# A nanobody against a Rhizoctonia solani tautomerase-like protein

A phenylalanine on a target helix sits at the heart of this site, surrounded by side chains from the nanobody's CDR1 and CDR2. The target is the tautomerase cis-CaaD-like domain-containing protein of Rhizoctonia solani. Every verdict on binding, like every structure, comes from computation rather than measurement.

Target sequence: MCNSSSVERVAEKEISTSWAIHKNVLNWAKFLSTRTTSHFTHSCQSSTTMPMHRIYVTPGLYSPTEKQALASAITKIYQSFGLPAFYVLVFFIDLPKESYYIGGESNGNFVRFNVQHIARAFPDKEHKLKFMEIYENSLKPFTADKGVDWEVNVDEADPLMWTTNGLAPPAPGSEGEKLWVSLNKAVPFEGPSFRDITE

Starting nanobody: QLQLVESGGGLVQPGGSLRLSCEASGFTFEGNVDYWYRQAPGKQRELVAFIDVVFGTNYADSVKGRFTISRDNAKNTVYLQMNSLRPEDTAIYYCAKAIYLDGKRHEYWGKGTPVTVSS

Predicted structure:
């Protein structure tokens, strides 16, 4: 067993001037001008990784070059917050038009992003909405600029139920996480893992 | 010149409090991640807490509920409020800032500020 070797106030409207943000996301972001009181008196949530991105598209909507560029853009988001690049999984799931319906109609011009976070949790409303802004800005060349409709949602999963290469991943910001960043690979490490962190 | 300067360390009795400050100068980038580390004599440096604009705050288990990291962007300063201090919190405390340029992580460190907790 590898054990050692381990969320009130609301901001102003923050809608960017980019028309590229999907209409539903834009409407939601506009409602963030209300102040939000933090409900968390204690947030013990700490976590490590696997931003998994399932991207449902019709074949041919993105070229292989565009798929690589999109996967790279998504990966850079998480690298900027200290996650190893290999934590970021991007799956393009090609669905032919006869298997892809929006509002009951076959549609080849719609992209669905299902995102799962394990390694990092969001403490409150403001942080969730900041992430959505950053994420949507990274998607813009592949969504709004391409003239497709799209939808994004983010789920959070339990890091205790997660391993990579059979290892419990290193605690956020730990030397083990830095090692995995530098090697871009899950290897045995010294110091705390997720299993050493209390919820 | 890119510089991080810690202050606020000192000698304190168990159960006491200290507030550490880390003033950043010369940075033109909004810091992606700000950290507090500590290193006790003869031990490896360990993470205490970090903060970023997306995922918020994160704490080592040994300090949860006692320490609070915060950031004042107008003053370009990161704080560590340390309450209910224990002798095992004795260490040199370092602030650090990570920025990512061209897919590379660039990490900057202060000189450290000593904290001694003893009766």
């Amino acid at each position: 067993m590898c054990n050692s070797s381990s969320v009130e106030r609301v901001a102003e409207k923050e809608i960017s001037t980019s028309w590229a943000i999907h209409k539903n996301v834009l409407n939601w972001a506009k409602f963030l001008s209300t102040r939000t009181t933090s409900h968390f008196t204690h947030s013990c949530q700490s976590s490590t990784t696997m931003p998994m991105h399932r991207i449902y598209v019709t074949p041919g909507l993105y070229s292989p070059t565009e798929k690589q560029a999109l996967a790279s853009a998504i990966t850079k988001i998480y690298q900027s917050f200290g996650l190893p690049a290999f934590y970021v999984l991007v799956f393009f799931i090609d669905l032919p038009k006869e298997s892809y319906y929006i509002g009951g109609e076959s549609n080849g011009n719609f992209v669905r992003f299902n995102v799962q976070h394990i390694a990092r949790a969001f403490p409150d409303k403001e942080h969730k909405l900041k992430f959505m802004e950053i994420y949507e800005n990274s998607l813009k060349p592949f969504t709004a600029d391409k003239g497709v409709d799209w939808e994004v949602n983010v789920d959070e999963a339990d890091p205790l139920m997660w391993t990579t290469n059979g290892l419990a991943p290193p605690a956020p910001g730990s030397e083990g996480e830095k090692l995995w960043v530098s090697l871009n690979k899950a290897v045995p490490f010294e110091g705390p893992s997720f299993r050493d962190i209390t919820e | 010149q890119l510089q991080l300067v810690e202050s606020g360390g000192g000698l304190v009795q168990p159960g006491g409090s200290l507030r550490l400050s880390c003033e950043a100068s010369g940075f033109t980038f909004e810091g992606n991640v700000d950290y507090w580390y500590r290193q006790a004599p003869g031990k490896q440096r360990e993470l205490v807490a970090f903060i970023d604009v997306v995922f918020g705050t994160n704490y080592a288990d040994s300090v949860k509920g006692r320490f609070t990291i915060s950031r004042d962007n107008a003053k370009n300063t990161v704080y560590l409020q340390m309450n209910s201090l224990r002798p095992e919190d004795t260490a040199i405390y370092y602030c650090a800032k990570a920025i990512y340029l061209d897919g590379k992580r660039h990490e900057y460190w202060g000189k450290g500020t000593p904290v001694t907790v003893s009766s």

Numbering runs sequentially along each chain and follows no antibody scheme. In the starting model, that phenylalanine, target F81, meets binder V33, D52, V54 and F55. Binder Y100 in CDR3 lies against target Q79, S80 and G82, while binder Y37, L47, F50 and E107 cover a second patch around target G173 and K178. Each trial edits the parent, meaning the best design so far.

## The rim of the site

Trial 1. If Y100S is made in CDR3, binding is predicted to be poorer. The tyrosine rests on target Q79, S80 and G82, and the serine variant cannot be placed reliably on the target. Serine is probably too small to cover this end of the helix. Y100 stays.

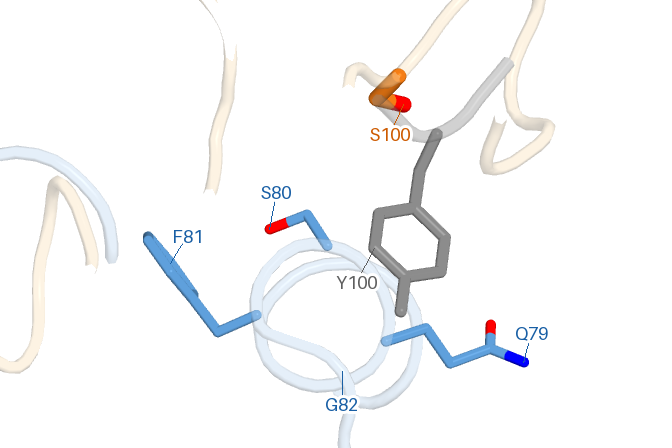
Y100S overlaid on the parent's pose, with the old side chain gray, the new one orange, and target Q79, S80, F81 and G82 blue. Each close-up shows one of several predicted models, with close polar atoms joined by dashes; the text counts only contacts that most of the models share.

Trial 2. With the parent as the baseline, N58S in CDR2 lowers predicted affinity. The asparagine only grazes target S46, S47 and P172, and the variant has no dependable pose. Such light contacts do not explain the loss. N58 stays.

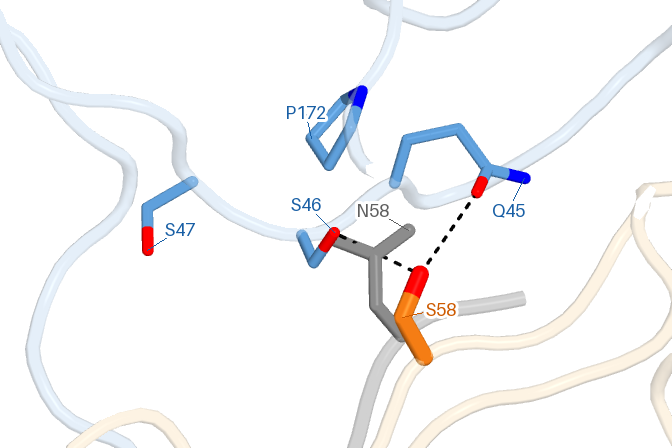
N58S beside target Q45, S46, S47 and P172.

Trial 3. The binder carrying A98T in CDR3 roughly matches the parent in modelled binding. Alanine has no consistent contact, and threonine just brushes target S80. The pose shifts, so that binder E30 gains a salt bridge to target K130 while binder Y100 leaves target G82. These changes may offset each other, and the edit is not kept.

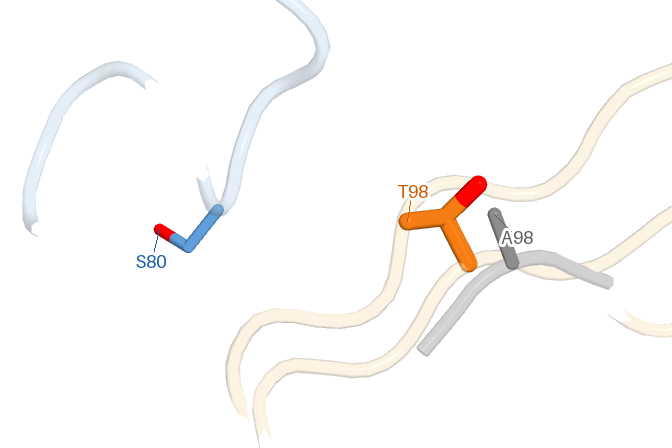
A98T beside target S80.

Trial 4. If G31L is made in CDR1, binding is expected to be better. Glycine makes no lasting contact, whereas leucine lies against target S80 and F81, plausibly extending the nonpolar cover around the ring. Elsewhere, binder D61 gains packing and a hydrogen bond with target T198. G31L is carried forward.

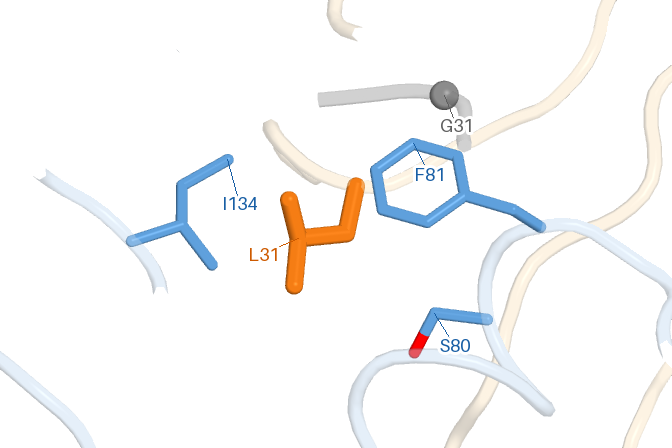
G31L with target S80, F81 and I134, the old binder overlaid on the new pose.

Trial 5. Relative to the new parent, Y100L raises predicted affinity. Tyrosine here touches target Q79 and S80; leucine keeps both and also reaches target K76, while binder R105 settles against target G82. Given the serine result, this position seems to need some nonpolar bulk, with a branched chain fitting the helix better than a flat ring. Y100L joins G31L in the parent.

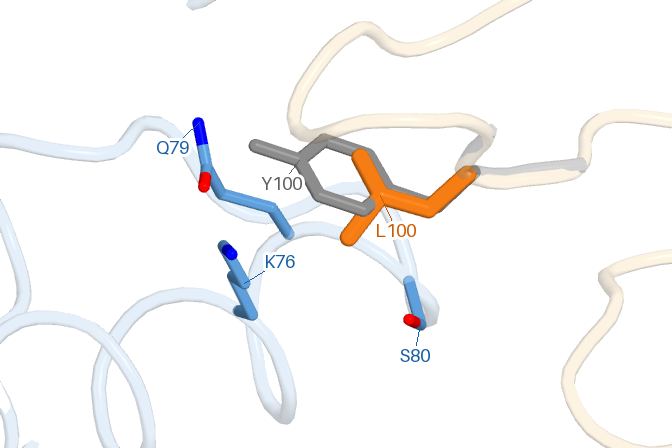
Y100L beside target K76, Q79 and S80.

## CDR1 and CDR2 around target F81 and K130

Trial 6. The binder with V53I in CDR2 is predicted to bind about as well as the parent. Valine and isoleucine both sit against target F81 and K130, so the extra carbon finds no new partner. The parent keeps V53.

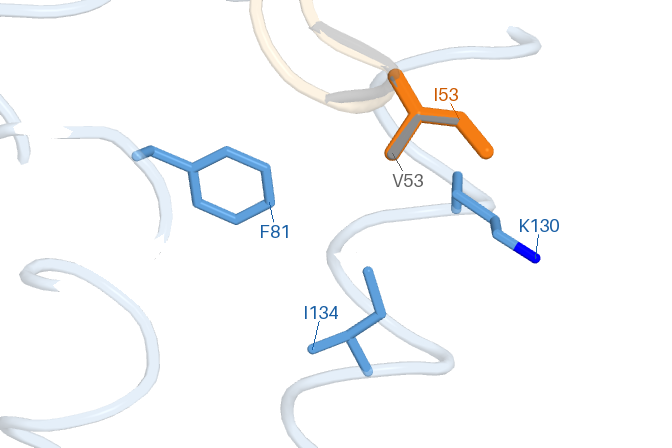
V53I among target F81, K130 and I134.

Trial 7. If G56Q is made in CDR2, computed binding is far poorer. The glycine skims target P123 and H127, and no reliable pose emerges with glutamine. There may be no room for a larger residue, or the CDR2 turn may need backbone angles that glycine adopts most easily. G56 stays.

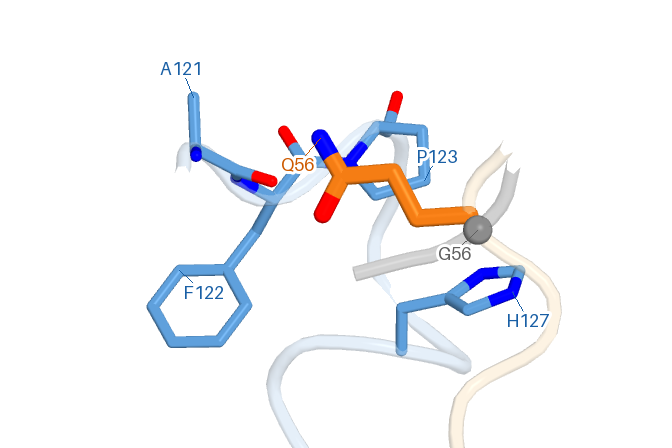
G56Q overlaid on the parent's pose, near target A121, F122, P123 and H127.

Trial 8. Against the parent, V33L in CDR1 together with G56T in CDR2 sharply lowers predicted affinity. Binder V33 touches target F81 and binder G56 lies at the edge of target P123 and H127, but the variant cannot be placed with confidence. The result fits a need for glycine at 56, although the effect of the longer side chain at 33 cannot be separated out. Neither edit is kept.

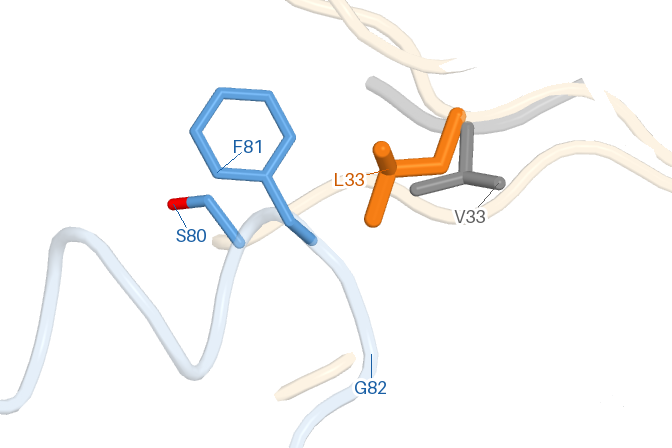
V33L overlaid on the parent's pose, near target S80, F81 and G82.

Trial 9. The binder carrying E30K in CDR1 falls far short of the parent in predicted binding. The glutamate forms a salt bridge with target K130, and the lysine variant has no well-defined pose. Reversing the charge probably turns an attraction into a repulsion. E30 stays.

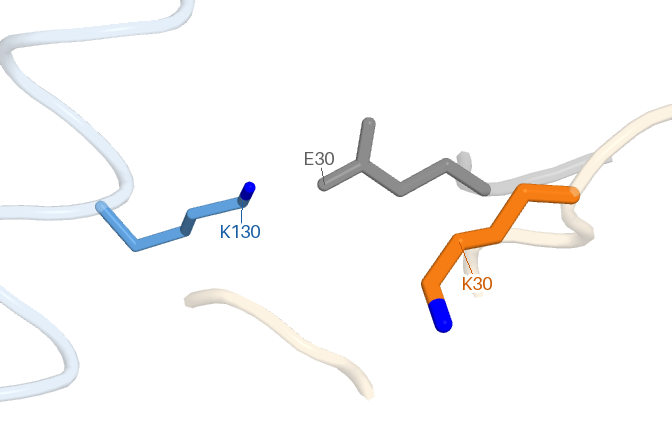
E30K overlaid on the parent's pose, near target K130.

Trial 10. If F55I is made in CDR2, binding is expected to be much weaker. The phenylalanine nestles among target F81, H117, R120 and F122, whereas isoleucine leaves the binder's position uncertain. An aromatic ring suits such aromatic and arginine neighbours, and a shorter, branched side chain probably cannot span them. F55 stays.

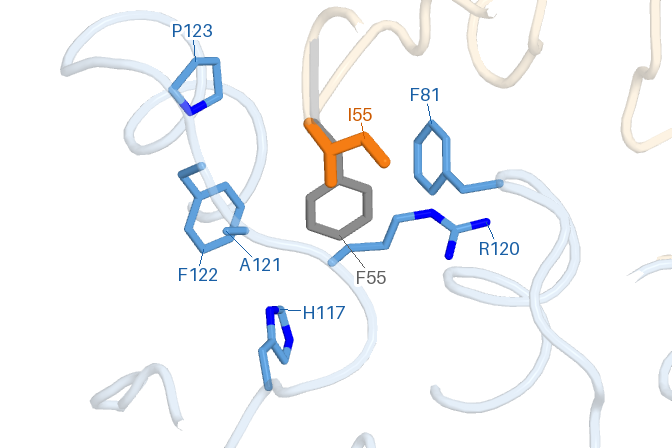
F55I overlaid on the parent's pose, with target F81, H117 and R120 through P123.

Trial 11. With the parent as the baseline, V54I in CDR2 plus L100Y in CDR3 greatly reduces modelled affinity. Binder V54 fits among target F81, F122 and F131, and binder L100 lies along target K76, Q79 and S80; the variant yields no trustworthy pose. Restoring tyrosine undoes the gain of trial 5, and isoleucine may also crowd the aromatic pocket, though it is not tested alone. Both edits are dropped.

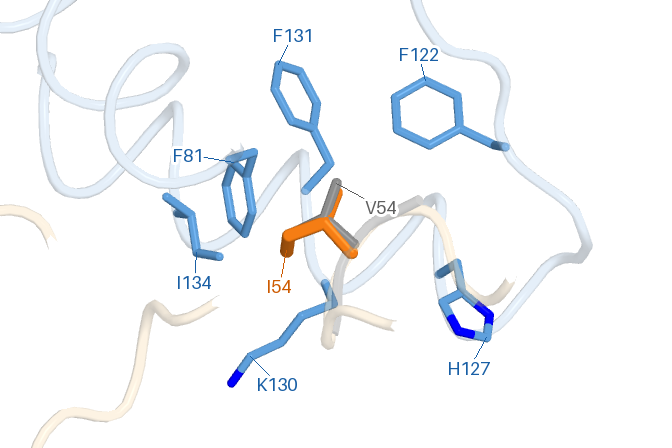
V54I overlaid on the parent's pose, with target F81, F122, H127, K130, F131 and I134.

## The flanks of CDR2

Trial 12. The binder carrying V53D and N58Y is predicted to underperform the parent by a wide margin. Where valine presses on target F81 and K130, aspartate only grazes target H127 and K130. Tyrosine lies against target Q45, P172 and I197, where asparagine merely brushes P172.

The pose also shifts. Binder F50 loses target G173, binder V54 loses target F122, and binder K64 trades a hydrogen bond to the backbone of target T198 for contact with target Q45. A charge beside F81 may be costly, or the tyrosine may push the binder out of position. Neither edit is kept.

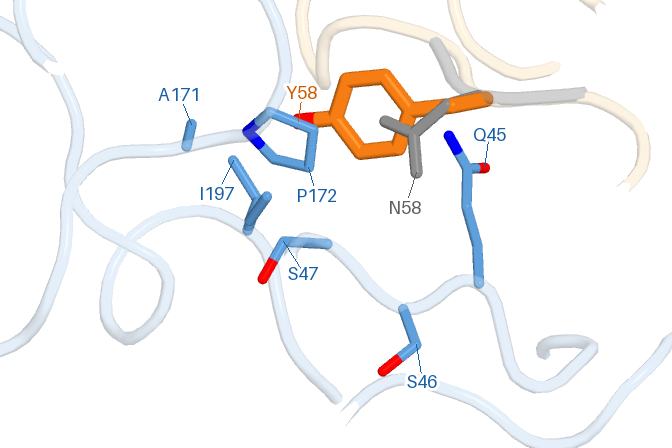
N58Y beside target Q45, S46, S47, A171, P172 and I197.

Trial 13. If V53Y and N58L are made together, predicted binding is far poorer. The parent has valine against target F81 and K130 and asparagine just reaching target P172, while the variant finds no convincing placement. Tyrosine may be too large at 53, or asparagine may matter at 58, as trial 2 suggests. The parent is unchanged.

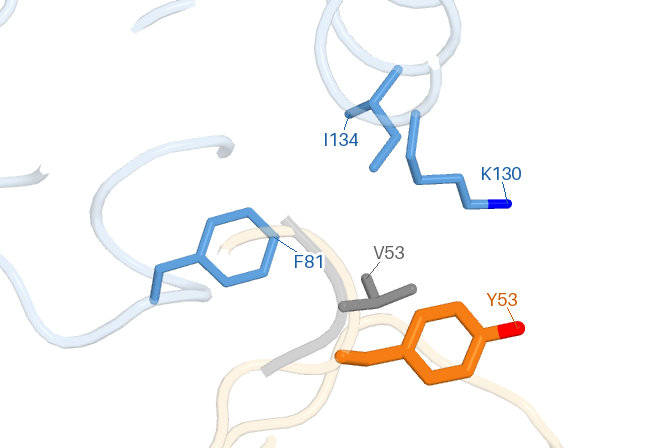
V53Y overlaid on the parent's pose, near target F81, K130 and I134.

Trial 14. Compared with the parent, D52L lowers computed affinity steeply. The aspartate touches target F81, and the leucine variant has no dependable pose. That contact does not explain the loss, since leucine normally suits an aromatic neighbour. One possibility is that aspartate helps to shape the CDR2 turn. D52 stays.

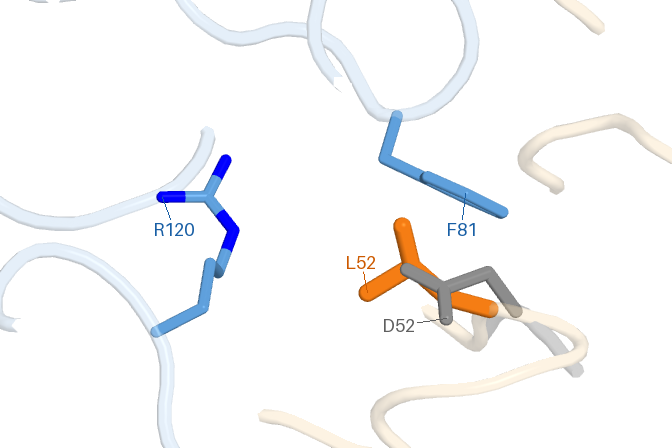
D52L overlaid on the parent's pose, near target F81 and R120.

## The face toward target G173 and K178

Trial 15. The binder with Y35D in CDR1 trails far behind the parent in predicted binding. Tyrosine makes only glancing contact with target G173, yet the aspartate variant cannot be positioned reliably. The ring may support neighbouring binder side chains, or a charge may be poorly tolerated at this spot. Y35 stays.

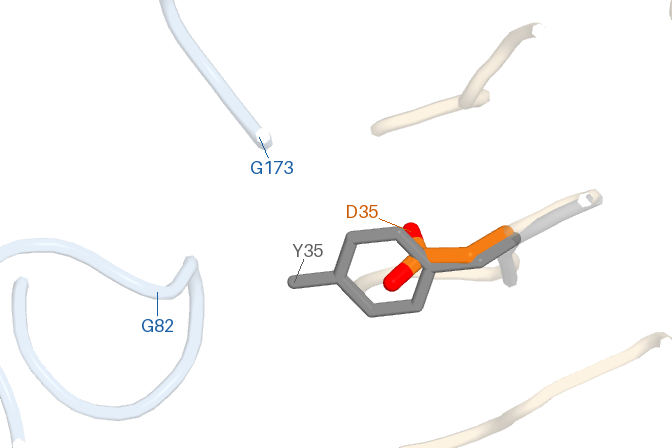
Y35D overlaid on the parent's pose, near target G82 and G173.

Trial 16. If V53I in CDR2 and R105Q in CDR3 are made together, binding is predicted to be far better. Position 53 keeps its contacts with target F81 and K130. Binder R105 touches target G82 but holds its positive charge close to target K178. Glutamine instead hydrogen bonds to the backbone of target Q79 and L83 and to the Q79 side chain, and rests against target Q79 and V181. Binder E107 also gains packing against K178.

Because V53I alone makes little difference on the same parent, R105Q is the likely source of the gain, probably by replacing repulsion with hydrogen bonds. Some cooperation between the edits remains possible, and both are kept.

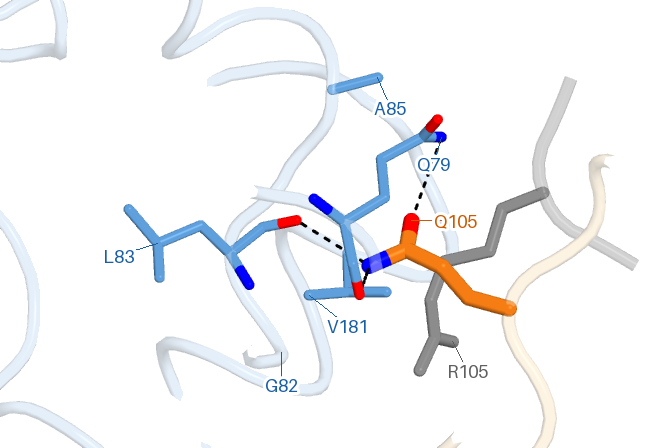
R105Q among target Q79, G82, L83, A85 and V181.

## The whole interface

The best design overall carries G31L, V53I, Y100L and R105Q. Its interface is modelled with confidence, and it is predicted to bind far better than the start.

Final nanobody: QLQLVESGGGLVQPGGSLRLSCEASGFTFELNVDYWYRQAPGKQRELVAFIDIVFGTNYADSVKGRFTISRDNAKNTVYLQMNSLRPEDTAIYYCAKAILLDGKQHEYWGKGTPVTVSS

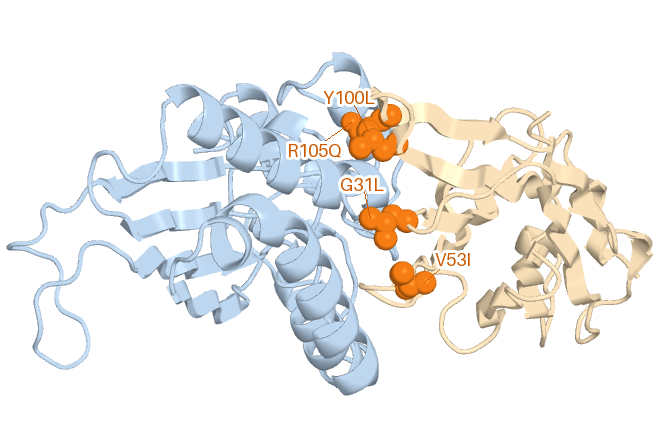
The final complex, with the target pale blue, the binder pale orange and the side chains that differ from the start as orange spheres.

The predictions favor a snug, mostly nonpolar collar around target F81. On the binder, that means leucine at 31, valine or isoleucine at 53, the valines retained at 33 and 54, and phenylalanine at 55 reaching toward target H117, R120 and F122. Along the helix at target K76, Q79 and S80, binder position 100 does best with leucine, followed by tyrosine and then serine.

Around that core, they favor acidic partners for the target's lysines, with binder E30 facing K130 and binder E107 facing K178, and a neutral hydrogen-bonding side chain at 105. The framework completes the modelled interface: binder Y37 bonds to target G173 and K178, binder R45 pairs with target E175, and binder D61 meets target I197 and T198.

They disfavor positive charge near either of those lysines, loss of the ring at 55, and the replacements tried for binder Y35, D52, N58 and G56. Several of these residues hardly reach the target, so a light contact is no sign that a position is free to change.